Researcher: The target is a peptide ABC transporter substrate-binding protein from Pseudomonadota: MMKESDWKKFKRIKDEALERFCADAMADFVAAIEKEDMSNHGRYLYLFKLVQNADKRLGLLFDGHSRSKAQLQLMLIRSEGLVEDHQLAGLSAELLKATEPKNTKPQVR

The starting nanobody is: QLQLVESGGGLVQAGGSMRLSCAASRNIADMYVGWHRQAPGKQRELVAKITRLTTRYADSVKGRFTISRDNTKNTVYLQMNSLKVEDTAVYYCAALDLDTQVYYWGQGTQVTVSS

Folding the sequences together gives this model.
């Protein structure tokens, strides 16, 4: 289980990472809306797909706030570039090693 | 499965330019793709990424680095200009498959910028 000091810092990291994730997603959504080489119907369908994909990823990274999920979520947040070095500096070396970015498969079904 | 293989790294003098390539083993047109780097003693950080429709750069590389991709060649590029010693790092290619939600990493290529 995650140390209490790591847990408190993780909660802050997670909140800030969510905002960065949403900012990235919103930029894609705006770009989809503004694609002048697509019809209104085409843009509607494409935007719907972008939102669905973003929502799936958001769930993997941020849904559920428990110590049991925290290591995987932090690893994914780091892999997505949603946390900065200064935010990681206060975490234990053990947690940083356990959450180094690597290939992962999400749990589905 | 997706394999990513980086190339193009090496030694370069400060102020110089270098282009990194990342060859993917299959079509990546529908994936988010990007470059990350890890300097000695530091954590891995995002350098640049291409989502479906937009690009984002780390502040430290804006105006100097350009990410691009050629979907007909399944290849992602990082053009690095005006290189600085602090750009020295192992550079990793990454891709996110949105359908499976799997994130893939390459093995990395070393870039060393000498003064």
């Amino acid at each position: 289980m995650m140390k209490e000091s790591d847990w408190k810092k993780f909660k802050r990291i997670k909140d800030e990472a969510l905002e960065r994730f949403c900012a990235d997603a919103m930029a894609d959504f705006v770009a989809a809306i503004e694609k002048e080489d697509m019809s209104n119907h085409g843009r509607y369908l494409y935007l719907f797909k972008l939102v669905q994909n973003a929502d799936k990823r958001l769930g993997l990274l941020f849904d559920g706030h428990s110590r049991s999920k925290a290591q995987l979520q932090l690893m994914l947040i780091r892999s997505e570039g949603l946390v900065e070095d200064h935010q990681l500096a206060g975490l234990s070396a053990e947690l940083l090693k356990a959450t180094e970015p690597k290939n992962t498969k999400p749990q589905v079904r | 499965q997706l394999q990513l293989v980086e190339s193009g790294g090496g030694l370069v003098q400060a102020g110089g330019s270098m282009r990194l390539s990342c060859a993917a083993s299959r079509n990546i047109a529908d994936m988010y793709v990007g470059w990350h780097r890890q300097a000695p003693g530091k954590q891995r950080e995002l350098v640049a990424k291409i989502t479906r429709l937009t690009t984002r750069y780390a502040d430290s590389v804006k105006g100097r680095f350009t990410i691009s991709r050629d979907n007909t060649k399944n290849t992602v590029y990082l053009q690095m200009n005006s290189l600085k010693v602090e750009d020295t790092a192992v550079y990793y290619c990454a891709a996110l498959d949105l359908d499976t939600q799997v994130y893939y990493w390459g093995q990395g290529t070393q870039v060393t910028v000498s003064s």

Modeller: The structures and binding effects are all computed estimates, which experiments would have to confirm.

Researcher: Does Y32K, in the binder's CDR1, improve recognition of the target?

Modeller: No, predicted recognition is about the same. Y32 hydrogen-bonds to target D28, whereas lysine finds no lasting partner, which suggests that bond is dispensable. The starting sequence remains the working design.

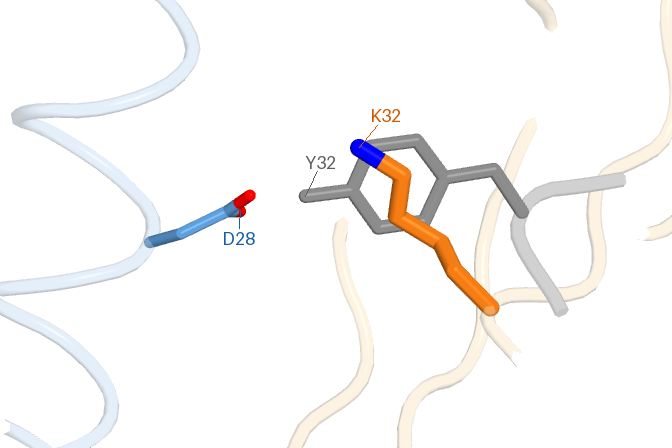
Y32K near target D28, with the old side chain gray, the new one orange and target residues blue. Only one of the repeated predictions is pictured each time, with dashes for its possible hydrogen bonds; a bond that most other predictions lack is treated as absent in the text.

Researcher: Do R52S in CDR2 and Q101N in CDR3, made together, leave affinity intact?

Modeller: Predicted affinity actually rises sharply. Binder position 52 trades contact with target L50 for a hydrogen bond to target Y46. Position 101 gives up its bonds to target R57 and rests against target L60. Binder Y103 also gains hydrogen bonds to target E80 and T104. Neither substitution can be credited alone, and both enter the working design.

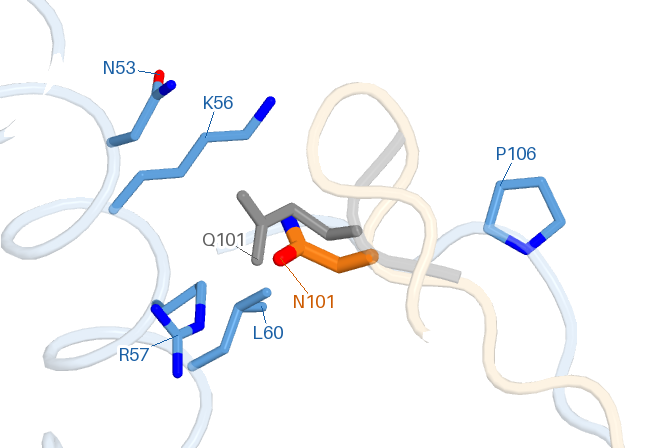
Q101N among target N53, R57, L60 and P106.

Researcher: With L96F in CDR3, would you call the binder stronger or weaker?

Modeller: Weaker, by prediction, so leucine stays. Both side chains lie against target R57. The rigid ring may fit less comfortably, but the contacts offer no clear explanation.

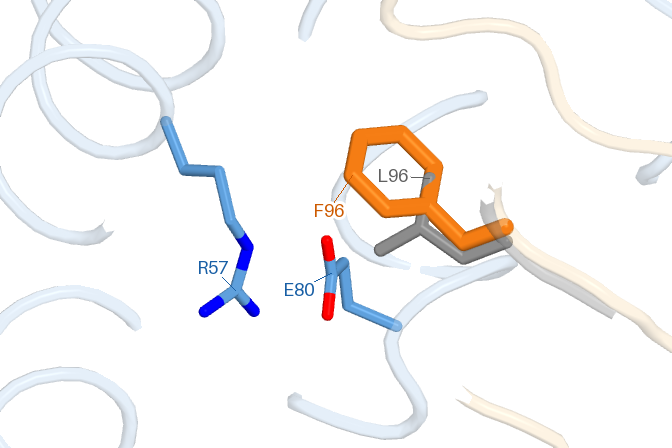
Binder L96F beside target R57 and E80.

Researcher: What does T51D in CDR2 do to the strength of the complex?

Modeller: It is predicted to weaken it greatly. T51 touches and hydrogen-bonds to D28 on a target helix, while aspartate holds no stable contact. The salt bridge from binder K49 to target D24 also disappears. Replacing a hydroxyl donor with a negative charge probably makes this acidic patch repel the loop. T51 stays.

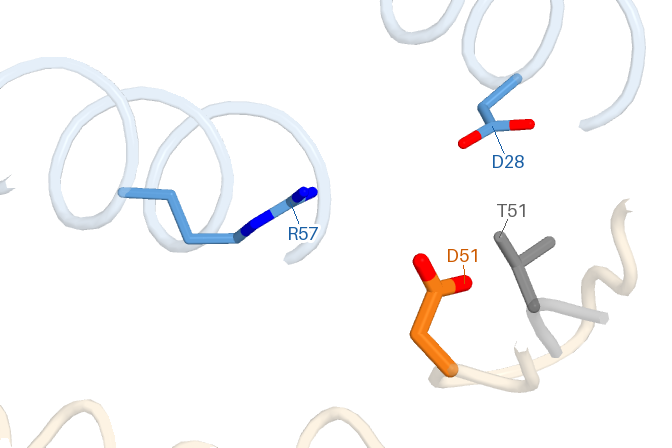
T51D with target D28 and R57.

Researcher: Is Y32H a gain-of-affinity substitution?

Modeller: Yes, computed affinity improves, and H32 joins the working design. Histidine only grazes target D28, where tyrosine made a hydrogen bond. Meanwhile, binder L53 exchanges contacts with target A32 and K35 for D28 and L50. The benefit may be indirect, since histidine's own contacts do not account for it.

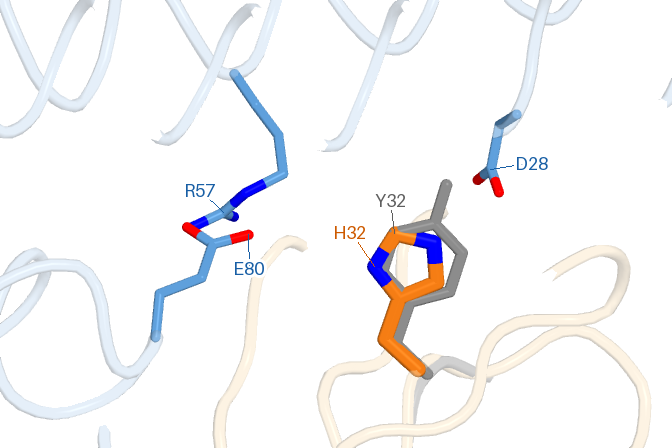
Y32H with target D28, R57 and E80.

Researcher: Does V102L in CDR3 confer better recognition?

Modeller: No, modelled recognition is essentially unaffected. Valine sits against K105 and P106 in a target loop, and leucine against T104 and P106. Either aliphatic side chain seems able to cover the proline. The working design keeps V102.

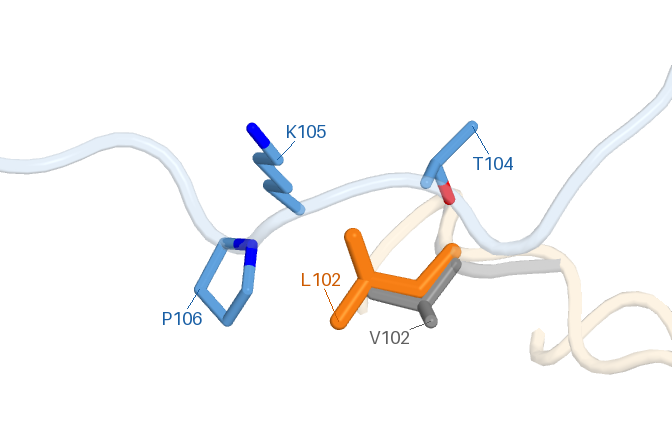
V102L beside target T104, K105 and P106.

Researcher: Does H32W leave affinity intact?

Modeller: Yes, predicted affinity holds. Tryptophan leans on target E80 instead of brushing D28. Binder S52 gains a backbone hydrogen bond to target D28, but binder T51 and L53 lose packing there, so the changes may cancel. H32 stays.

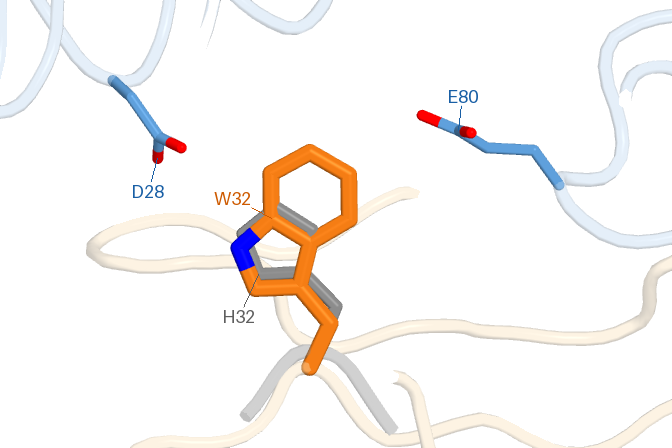
H32W with target D28 and E80.

Researcher: Would H32Y together with Y103L in CDR3 give a stronger or weaker binder?

Modeller: Much weaker in the prediction, and the pose shifts. Y32 now lies against target D28 and L50. Y103 had contacted target L76, S79 and E80, with hydrogen bonds to E80 and T104, while leucine retains only packing with E80. Losing that aromatic anchor plausibly matters, but H32Y also undoes an earlier gain, so the blame cannot be apportioned. Neither is kept.

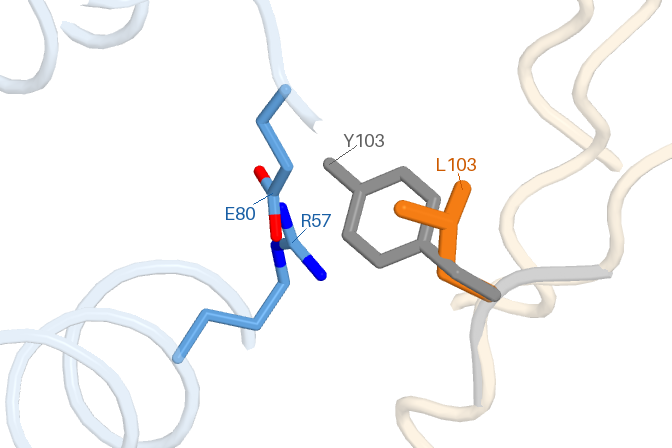
Y103L near target R57 and E80, with the old binder laid onto the new pose.

Researcher: How does L53H in CDR2 affect the strength of the complex?

Modeller: It weakens the modelled complex. Leucine nestles among target D28, A31, Y46 and L50, a largely nonpolar helical surface. Histidine reaches only target A27, in a shifted pose. Its polar ring probably suits that surface poorly, and L53 stays.

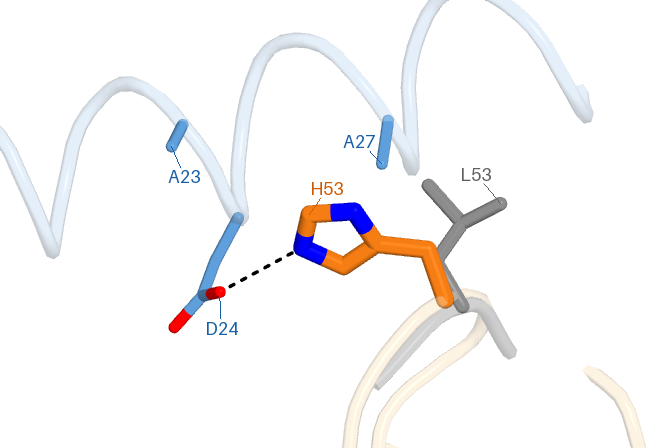
L53H near target A23, D24 and A27, with the old binder overlaid on the new pose.

Researcher: Does T54W, next along the loop, bring a gain in affinity?

Modeller: No, it lowers predicted affinity. Threonine contacts target A27 and D28 and hydrogen-bonds to the latter. Tryptophan loses that bond and spreads over target D28, A31, A32, Y46 and L50 in a different pose. It takes much of the surface binder L53 used, so its bulk may displace the loop. T54 stays.

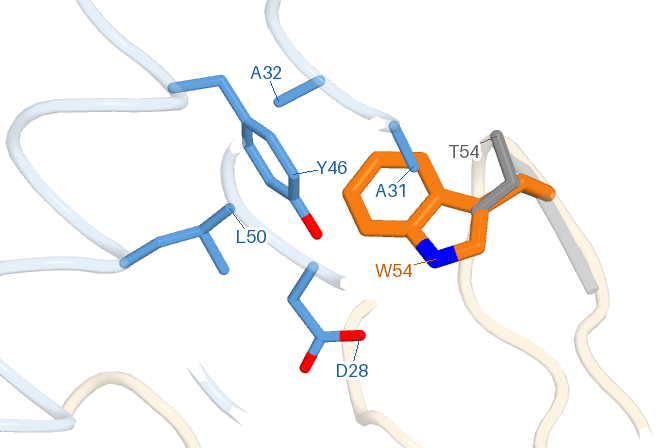
T54W among target D28, A31, A32, Y46 and L50, with the old binder overlaid on the new pose.

Researcher: Does Y103W improve recognition of the target?

Modeller: Yes, predicted recognition improves, and W103 enters the working design. Tryptophan gives up contact with target L76 and the hydrogen bonds to E80, but still covers S79 and E80. It keeps the backbone bonding to target T104 and adds packing there. Binder S52 and L53 also gain backbone bonds to target D28. A broad ring may be worth more here than tyrosine's hydroxyl.

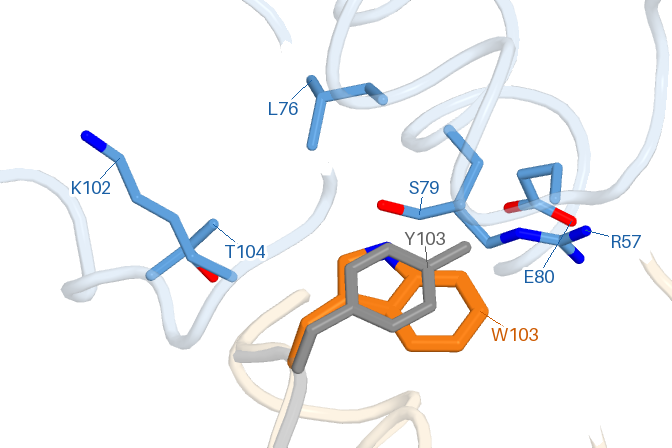
Y103W among target L76, S79, E80 and T104.

Researcher: Does affinity survive W103T intact?

Modeller: No, computed affinity drops. The pose shifts, and threonine merely skims target E80 and P106, without tryptophan's packing or backbone bonds to target T104. It seems too small to fill the site, so W103 stays.

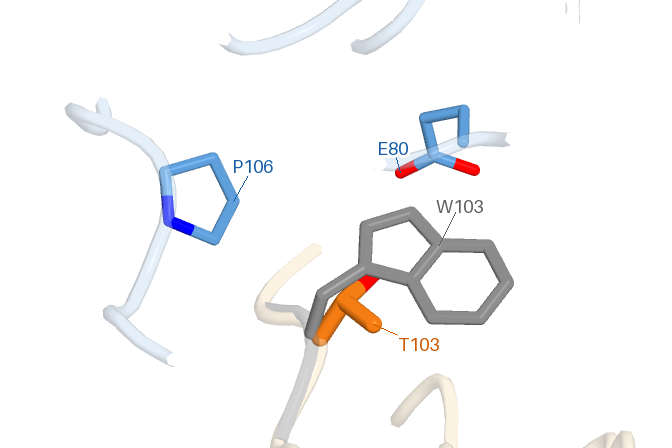
W103T near target E80 and P106, with the old binder overlaid on the new pose.

Researcher: If S52N accompanies W103T, is the binder stronger or weaker?

Modeller: Predicted to be weaker than the working design, so neither is adopted. Asparagine loses serine's backbone bond to target D28 and only brushes target Y46. T103 keeps the backbone bonds to target T104 this time, but lacks the ring's packing. Those bonds alone appear insufficient, though the effect of S52N is not isolated.

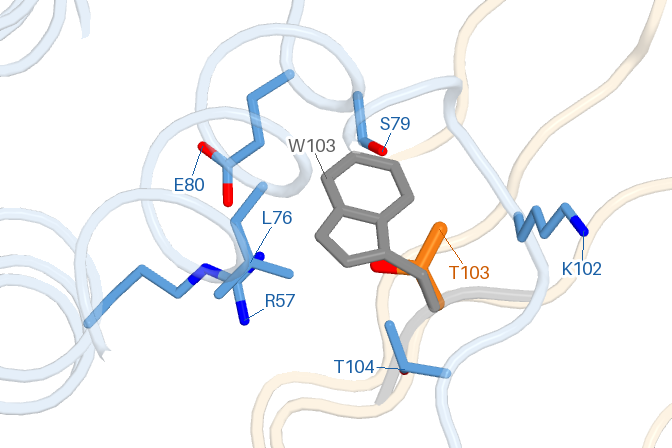
W103T among target S79, E80, K102 and T104.

Researcher: What does L53M do to the strength of the complex?

Modeller: Nothing notable is predicted. Methionine preserves leucine's backbone bond to target D28 and its contacts with target A31, A32, K35 and Y46, adding packing against D28. Another flexible hydrophobic side chain apparently serves as well. L53 stays.

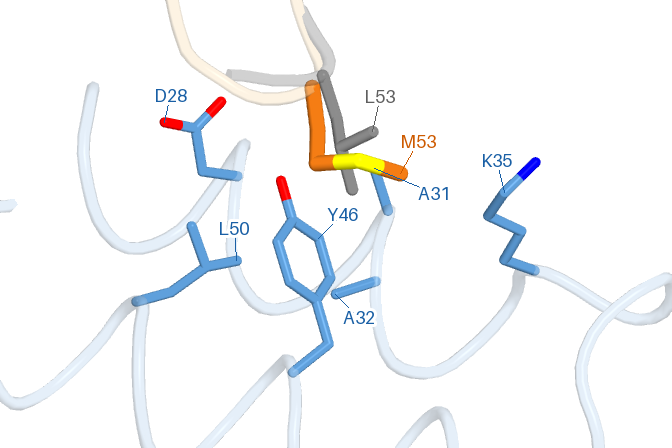
L53M among target D28, A31, A32, K35 and Y46.

Researcher: Is S52P a gain-of-affinity substitution?

Modeller: No, expected affinity falls. Proline makes only glancing contact with target Y46, and binder positions 52 and 53 both lose their backbone bonds to target D28. Proline has no amide hydrogen to donate and restricts the loop's shape, which could explain both losses. S52 stays.

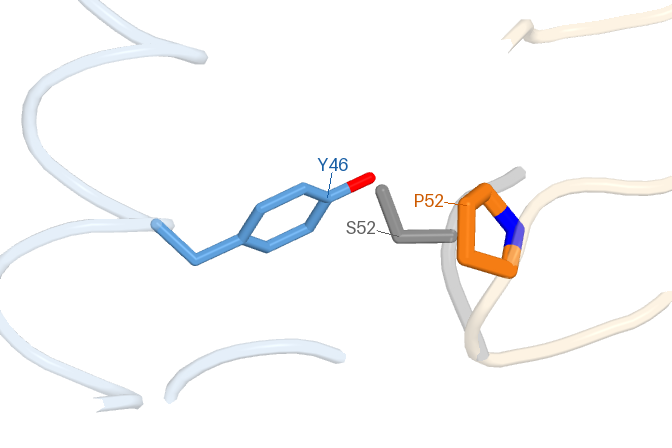
S52P near target Y46, with the old binder overlaid on the new pose.

Researcher: Do S52H and W103Y together improve recognition?

Modeller: No, modelled recognition worsens. Histidine keeps the backbone bond to target D28 and adds contact with target L50. Tyrosine recovers its bonds to target E80 but loses packing against target T104. Reversing the favorable Y103W could be enough to explain this, leaving histidine's role uncertain. Neither is kept.

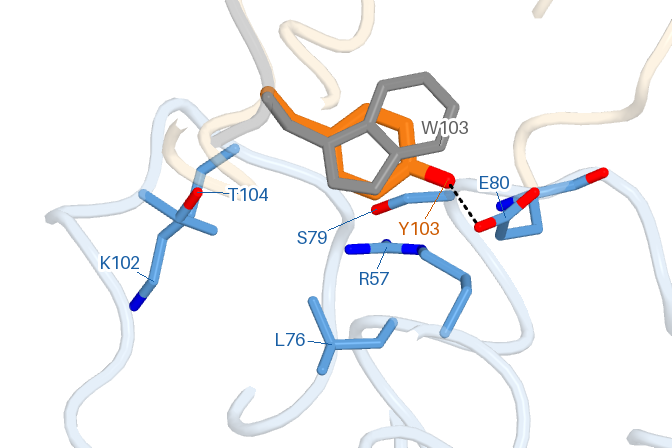
W103Y among target L76, S79, E80 and T104.

Researcher: Which design ranks best overall?

Modeller: The one carrying Y32H, R52S, Q101N and Y103W, predicted to bind far better than the start: QLQLVESGGGLVQAGGSMRLSCAASRNIADMHVGWHRQAPGKQRELVAKITSLTTRYADSVKGRFTISRDNTKNTVYLQMNSLKVEDTAVYYCAALDLDTNVWYWGQGTQVTVSS

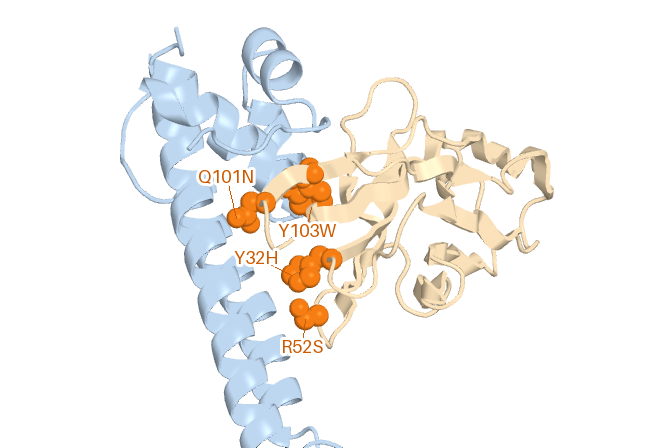
The whole final complex, with the target pale blue, the binder pale orange and side chains that differ from the start as orange spheres.

Researcher: What does this target want from a binder?

Modeller: The predictions favor a CDR2 that complements the target's acidic helix. Small hydroxyl side chains at binder T51 and T54, along with the backbone of positions 52 to 54, hydrogen-bond to target D28. Positive binder K49 and R56 pair with target D24, and leucine or methionine at 53 covers the neighboring nonpolar patch.

In CDR3, they favor a large aromatic at 103, preferably tryptophan, against target S79, E80 and T104, with binder framework residue W105 also contacting S79 and the nearby target loop. Binder S52 and N101 are favored as a pair. Position 32 does best with histidine or tryptophan, and 102 accepts valine or leucine.

They argue against a negative charge at binder position 51, proline at 52, histidine at 53, tryptophan's bulk at 54, phenylalanine at 96 and a small side chain at 103.